Q: The target is the bacterial UPF0102 protein A6M21_15440.

Target sequence: MTLRRQALGRRGEEAAARYLTGLGYRVVVRNFRCPEGEIDLIVLDGGILVFVEVRSRSTDAFGLPQESVTVRKQKKVRRVAGYYLSLSGGHRGPMRFDVLAVKFGRTGELEGLEHIKNAF

Starting binder sequence: MKKVEDMTPEEEAELLKEKAEKVLSSPDDEGMIELGRVFKKILKKLRRQVKKGKMSKEEAKQLLKEFYSAVGVDSEGMDLDLFLQ

A: Every structure here is a computed model of the binder with its target, so the outcomes are predictions rather than measurements.

Q: The first variant makes the binder edits V71E and F83W. What happens?

A: The backbone of V71 hydrogen-bonds to target Y83, while binder F83 rests against target V28, Y84 and S88. With both replaced, predicted binding is weaker. No reliable pose emerges, so the added charge and the larger ring both remain suspects.

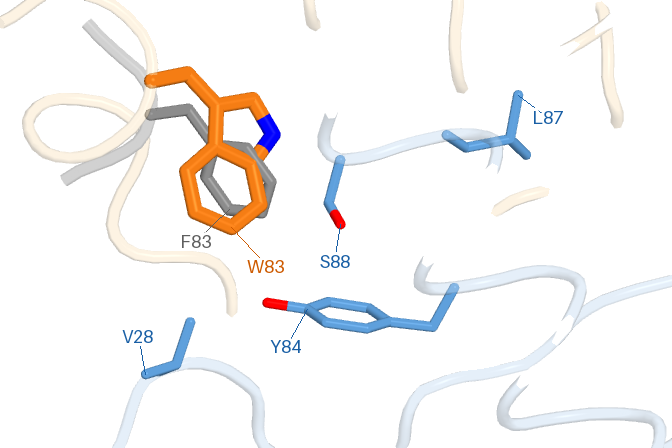
Binder edit F83W beside target V28, Y84, L87 and S88, with the old side chain gray, the new one orange and target residues blue. Dashes in these pictures mark polar contacts in a single prediction; only those that persist from model to model count as bonds in the text.

Q: What about M78L on its own?

A: M78, in a binder loop, lies against target V29 and F32. The edit is predicted to impair binding, and the binder's placement becomes uncertain. Branched leucine may fit this patch less well than flexible methionine.

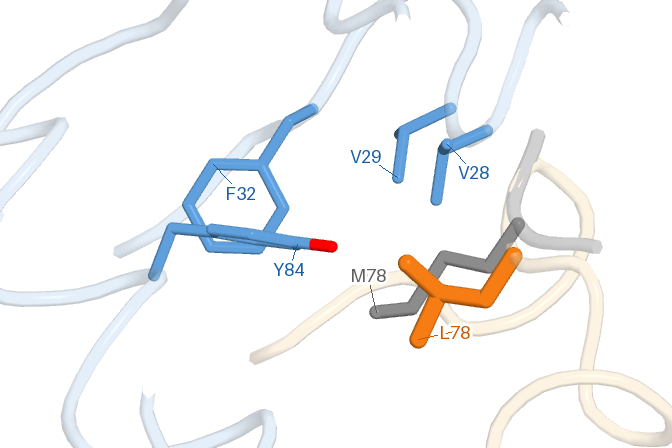
M78L near target V28, V29, F32 and Y84.

Q: And A20Q, in the binder's first helix?

A: A20 has no consistent target contact. With glutamine, the modelled interaction gets much stronger, and this variant becomes the template for further edits. Q20 hydrogen-bonds to target Y83, which alanine's side chain cannot do. That probably outweighs the lost packing of M78 on target F32 and of D79 on target V28.

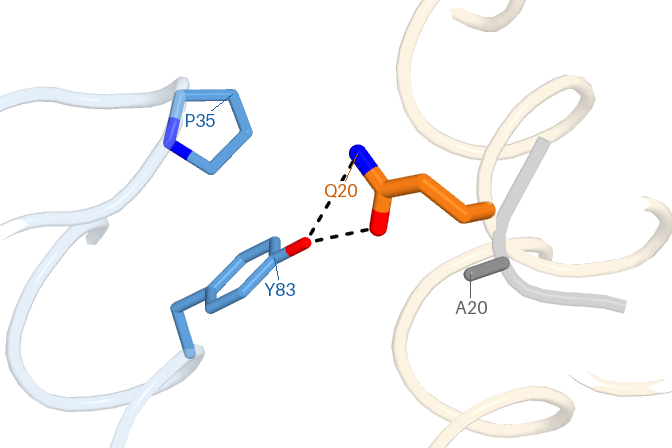
A20Q with target P35 and Y83.

Q: How does the template respond to L16V, E21K, D29G and D74N?

A: Of these, only loop residue D74 steadily engages the target, through a salt bridge and a backbone hydrogen bond with R33. Predicted binding is stronger, and all four edits join the template. N74 only grazes R33, and the other three still make no lasting contact. Elsewhere, binder L43 meets target S88, and M78 and D79 recover their lost packing. Those gains may explain the result, but no single edit can be credited.

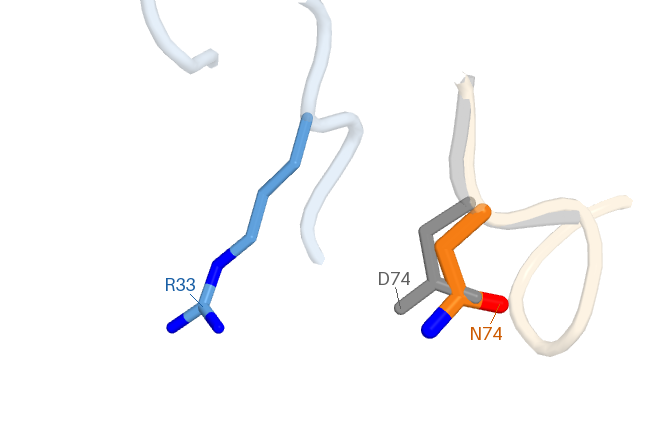
D74N beside target R33.

Q: What does L82D do?

A: L82, in the binder's fourth helix, packs against target R26 and V28. Aspartate makes predicted binding much weaker. D82 forms a salt bridge with R26, but binder D79 loses its own, along with its packing on V28. The edit seems to give up nonpolar contact merely to relocate a charge pair.

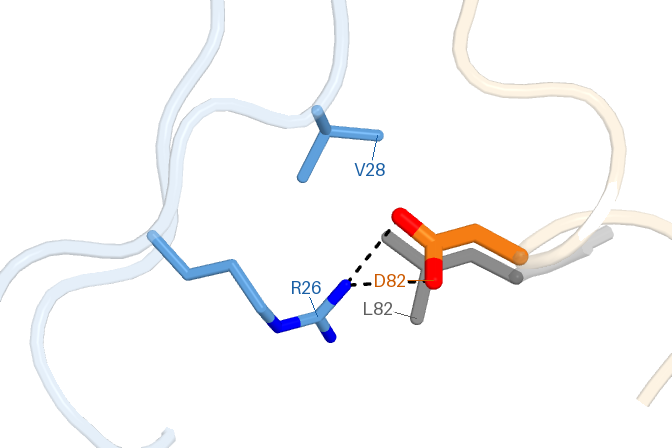
L82D with target R26 and V28.

Q: Suppose Q20V, M32H, F39V and Y68V come together?

A: Q20 bonds to target Y83, and M32 contacts target G82, Y83 and S86. F39 and Y68 both lean on target L87, with Y68 also hydrogen-bonding to its backbone. The modelled interaction gets far weaker, with no dependable pose. Disturbing so much of the hold on this target helix is a plausible cause.

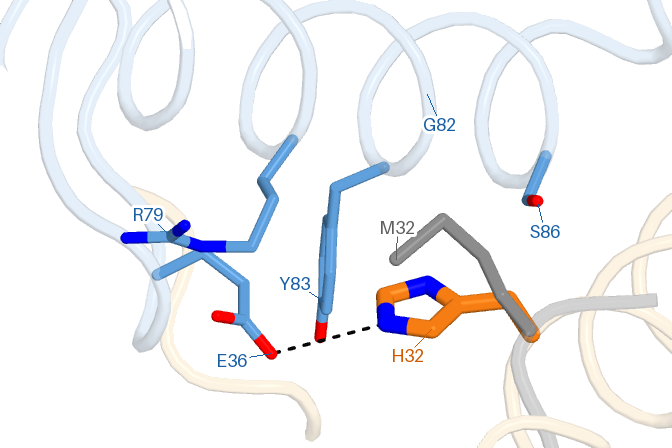
M32H among target E36, R79, G82, Y83 and S86.

Q: How does L43F fare?

A: L43, in the binder's second helix, touches target S88. Phenylalanine is predicted to impair binding. The ring reaches target L87 and G89 as well as S88, so the contacts alone don't explain the decline.

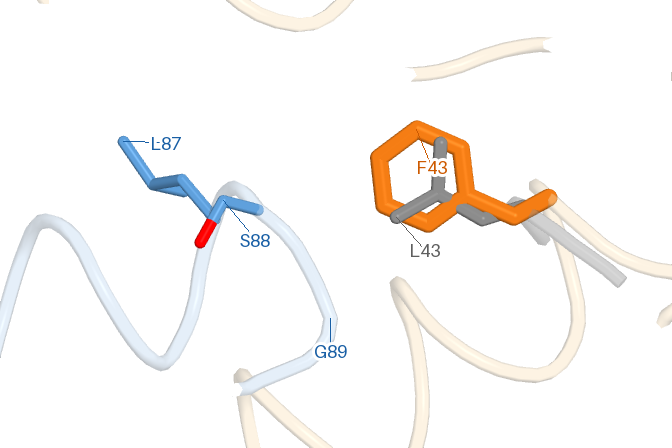
L43F beside target L87, S88 and G89.

Q: What comes of F39Y, L43A, M78S and L82F?

A: In the template, F39 touches target L87, L43 touches S88, M78 covers V29 and F32, and L82 meets R26 and V28. Predicted binding is weaker. The binder shifts: its F82 moves onto target Y84, L87 and S88, and its Y39 hydrogen-bonds to target Y83. Meanwhile, the smaller A43 and S78 make little contact, and binder Y68 and V71 lose their hydrogen bonds. The new contacts apparently don't make up for the old.

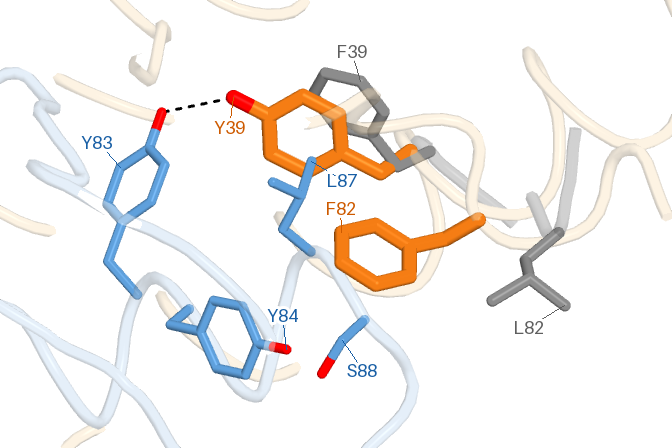
L82F and F39Y with target Y83, Y84, L87 and S88, the old binder overlaid on the new pose.

Q: And L82Y alone?

A: This replaces the leucine lying against target R26 and V28, and predicted binding is essentially unchanged, so the template keeps leucine. Tyrosine preserves both contacts and adds target L44. Set beside L82D, this suggests that the position needs a packing surface but has some freedom in size.

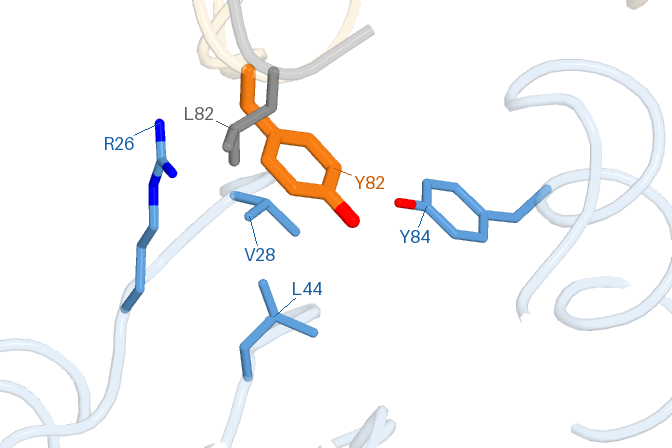
L82Y near target R26, V28, L44 and Y84.

Q: What about L24P, L35R, L82I and F83S?

A: L24 brushes target P35 and E36, and L35 sits against target Y83. Binder L82 covers target R26 and V28, and binder F83 covers Y84 and S88. The combination is predicted to impair binding severely, and no trustworthy pose results. Proline could distort the first helix, while arginine and serine put polar groups at packing sites, but their effects can't be separated.

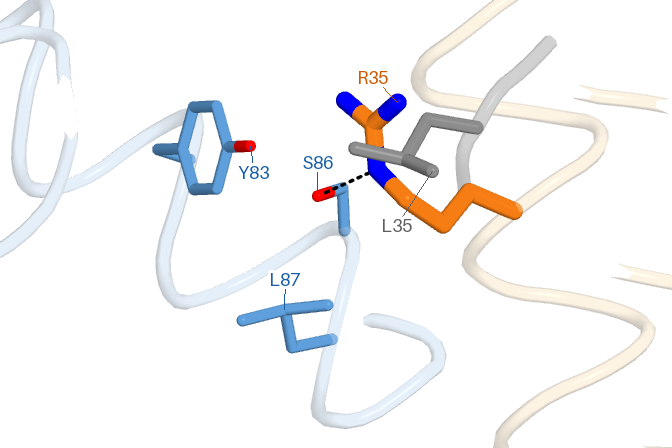
L35R beside target Y83, S86 and L87.

Q: How do Y68F, V71I, M78I and F83L turn out?

A: Y68 and V71, in the binder's third helix, hydrogen-bond to target L87 and Y83 respectively. M78 contacts target V29 and F32, and F83 contacts target Y84 and S88. The modelled interaction gets much weaker. Both hydrogen bonds disappear, I78 keeps only F32, and L83 keeps only S88. Binder G77 also loses its backbone bond to target R30. Even chemically similar replacements seem to add up to a poor fit.

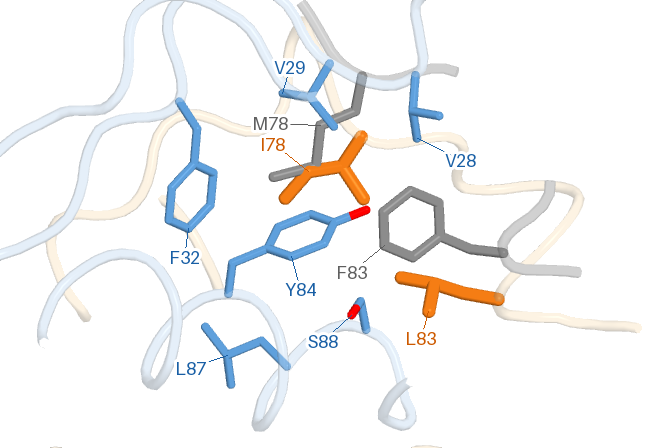
F83L and M78I with target V28, V29, F32, Y84, L87 and S88.

Q: What does F39Y do by itself?

A: F39 rests on target L87 from the binder's second helix. With the hydroxyl added, predicted binding is weaker. Y39 extends to target S88 and G89, but binder L43 and Y68 lose packing and V71 loses its hydrogen bond. The tyrosine may unsettle its neighbours.

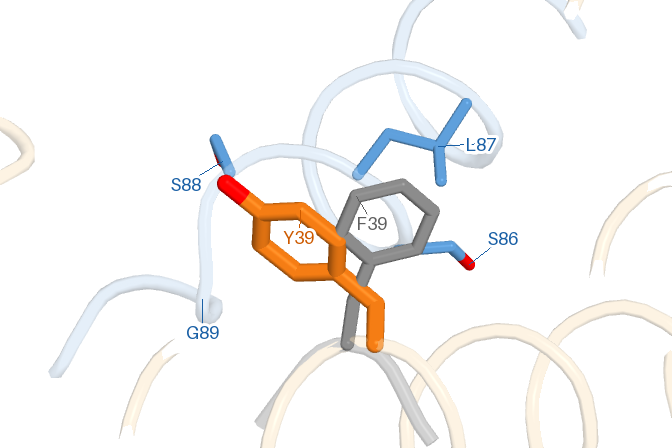
F39Y near target S86, L87, S88 and G89.

Q: And V71Y paired with M78I?

A: V71 bonds through its backbone to target Y83, and M78 lies on target V29 and F32. Predicted binding is far weaker. The complex is too uncertain to read, though crowding at binder position 71 and branching at 78 are possible reasons.

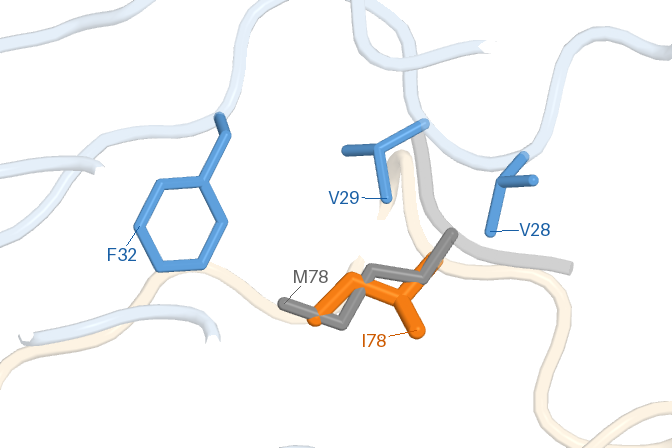
M78I with target V28, V29 and F32.

Q: What follows from V23L, M32L, Y68K and V71M?

A: V23, M32 and V71 all contact target Y83, M32 also meets target G82 and S86, and Y68 holds target L87. These edits are predicted to impair binding greatly. No convincing pose remains, perhaps because the fit around Y83 and L87 depends on side-chain shape.

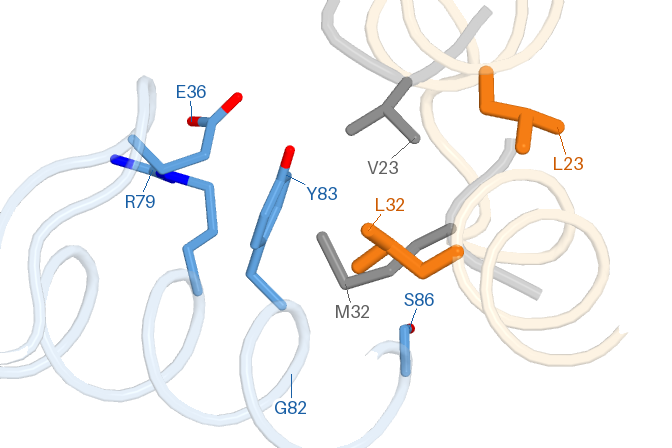
M32L and V23L among target E36, R79, G82, Y83 and S86.

Q: What about R47K with F67Y?

A: R47, in the binder's second helix, just skims target S88, and F67, in the third, has no regular target contact. The pair is predicted to improve binding, and both edits enter the template. Neither new residue steadily touches the target, so the contacts leave the gain unexplained.

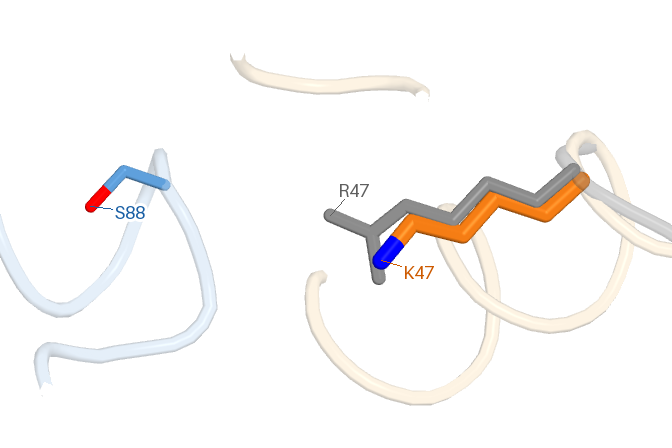
R47K near target S88.

Q: How does this template take F39Y and M78V?

A: F39 still sits on target L87, and M78 on target V29 and F32. The modelled interaction gets much weaker. Y39 retains L87, but V78 no longer reaches F32, and binder L35 comes off target Y83. Valine may be too short to span the patch, although F39Y could share the blame.

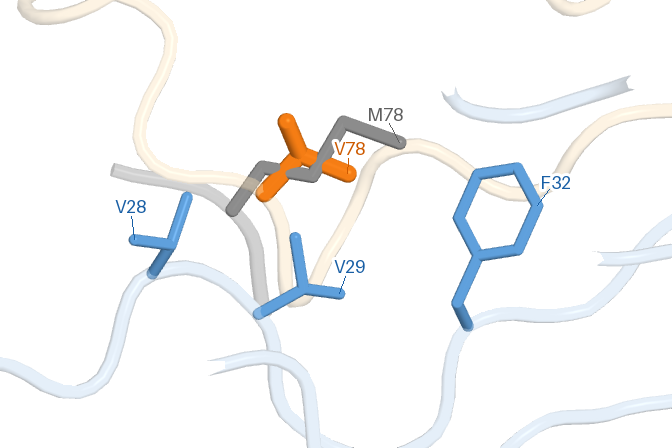
M78V beside target V28, V29 and F32.

Q: And F39Y with Y68H?

A: Both original rings press on target L87, and Y68 also bonds to its backbone. Predicted binding is weaker. Y39 keeps its contact, but H68 hardly reaches L87 and makes no hydrogen bond there, probably because histidine is shorter.

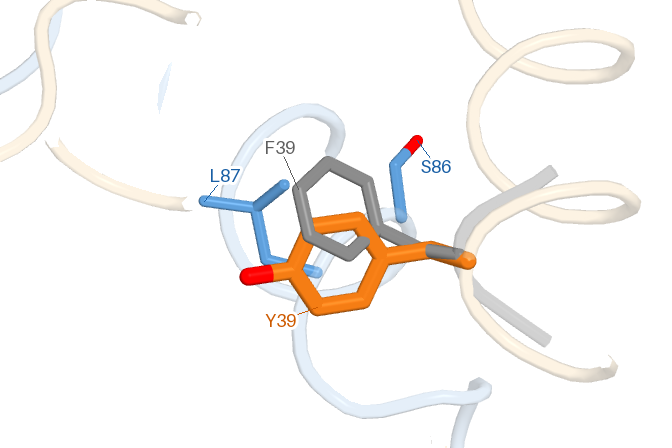
F39Y with target S86 and L87.

Q: Which design comes out best overall?

A: It is the template carrying L16V, A20Q, E21K, D29G, R47K, F67Y and D74N. Its predicted binding is much stronger than the starting binder's, and its interface is modelled with confidence.

Final binder sequence: MKKVEDMTPEEEAELVKEKQKKVLSSPDGEGMIELGRVFKKILKKLKRQVKKGKMSKEEAKQLLKEYYSAVGVNSEGMDLDLFLQ

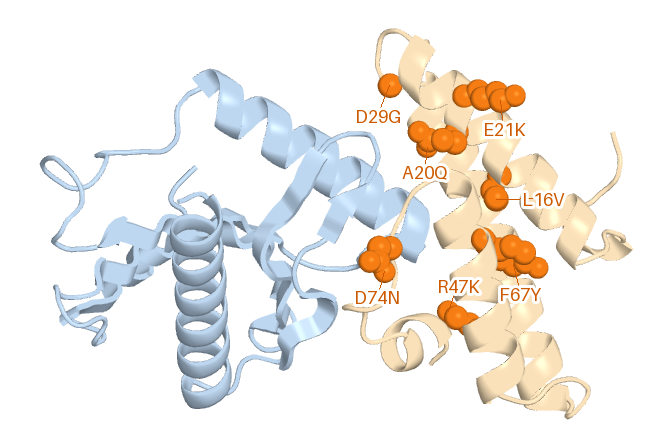
The whole final complex, with the target pale blue, the binder pale orange and side chains that differ from the start as orange spheres.

Q: So what does this target want from a binder?

A: On the target helix, the predictions favor surrounding Y83 with the binder's nonpolar V23, M32 and L35, plus hydrogen bonds from Q20 and the V71 backbone. Glutamine at 20 is the one gain traceable to a single edit. Around target Y84, L87 and S88, they favor binder F39, L43 and F83 for packing, with Y68 supplying both a ring and a hydrogen bond.

Along the target strand, they favor backbone bonds from binder G77 and D79, a salt bridge from D79 to target R26, and flexible methionine at 78 across target V29 and F32. Binder position 82 accepts leucine or tyrosine.

The single edits argue against aspartate at binder position 82, leucine at 78, tyrosine at 39 and phenylalanine at 43. Replacing Y68, V71 or F83 also looks risky, though that evidence comes only from combined edits. In these models, an added contact is no guarantee of stronger binding, especially when it displaces an existing one.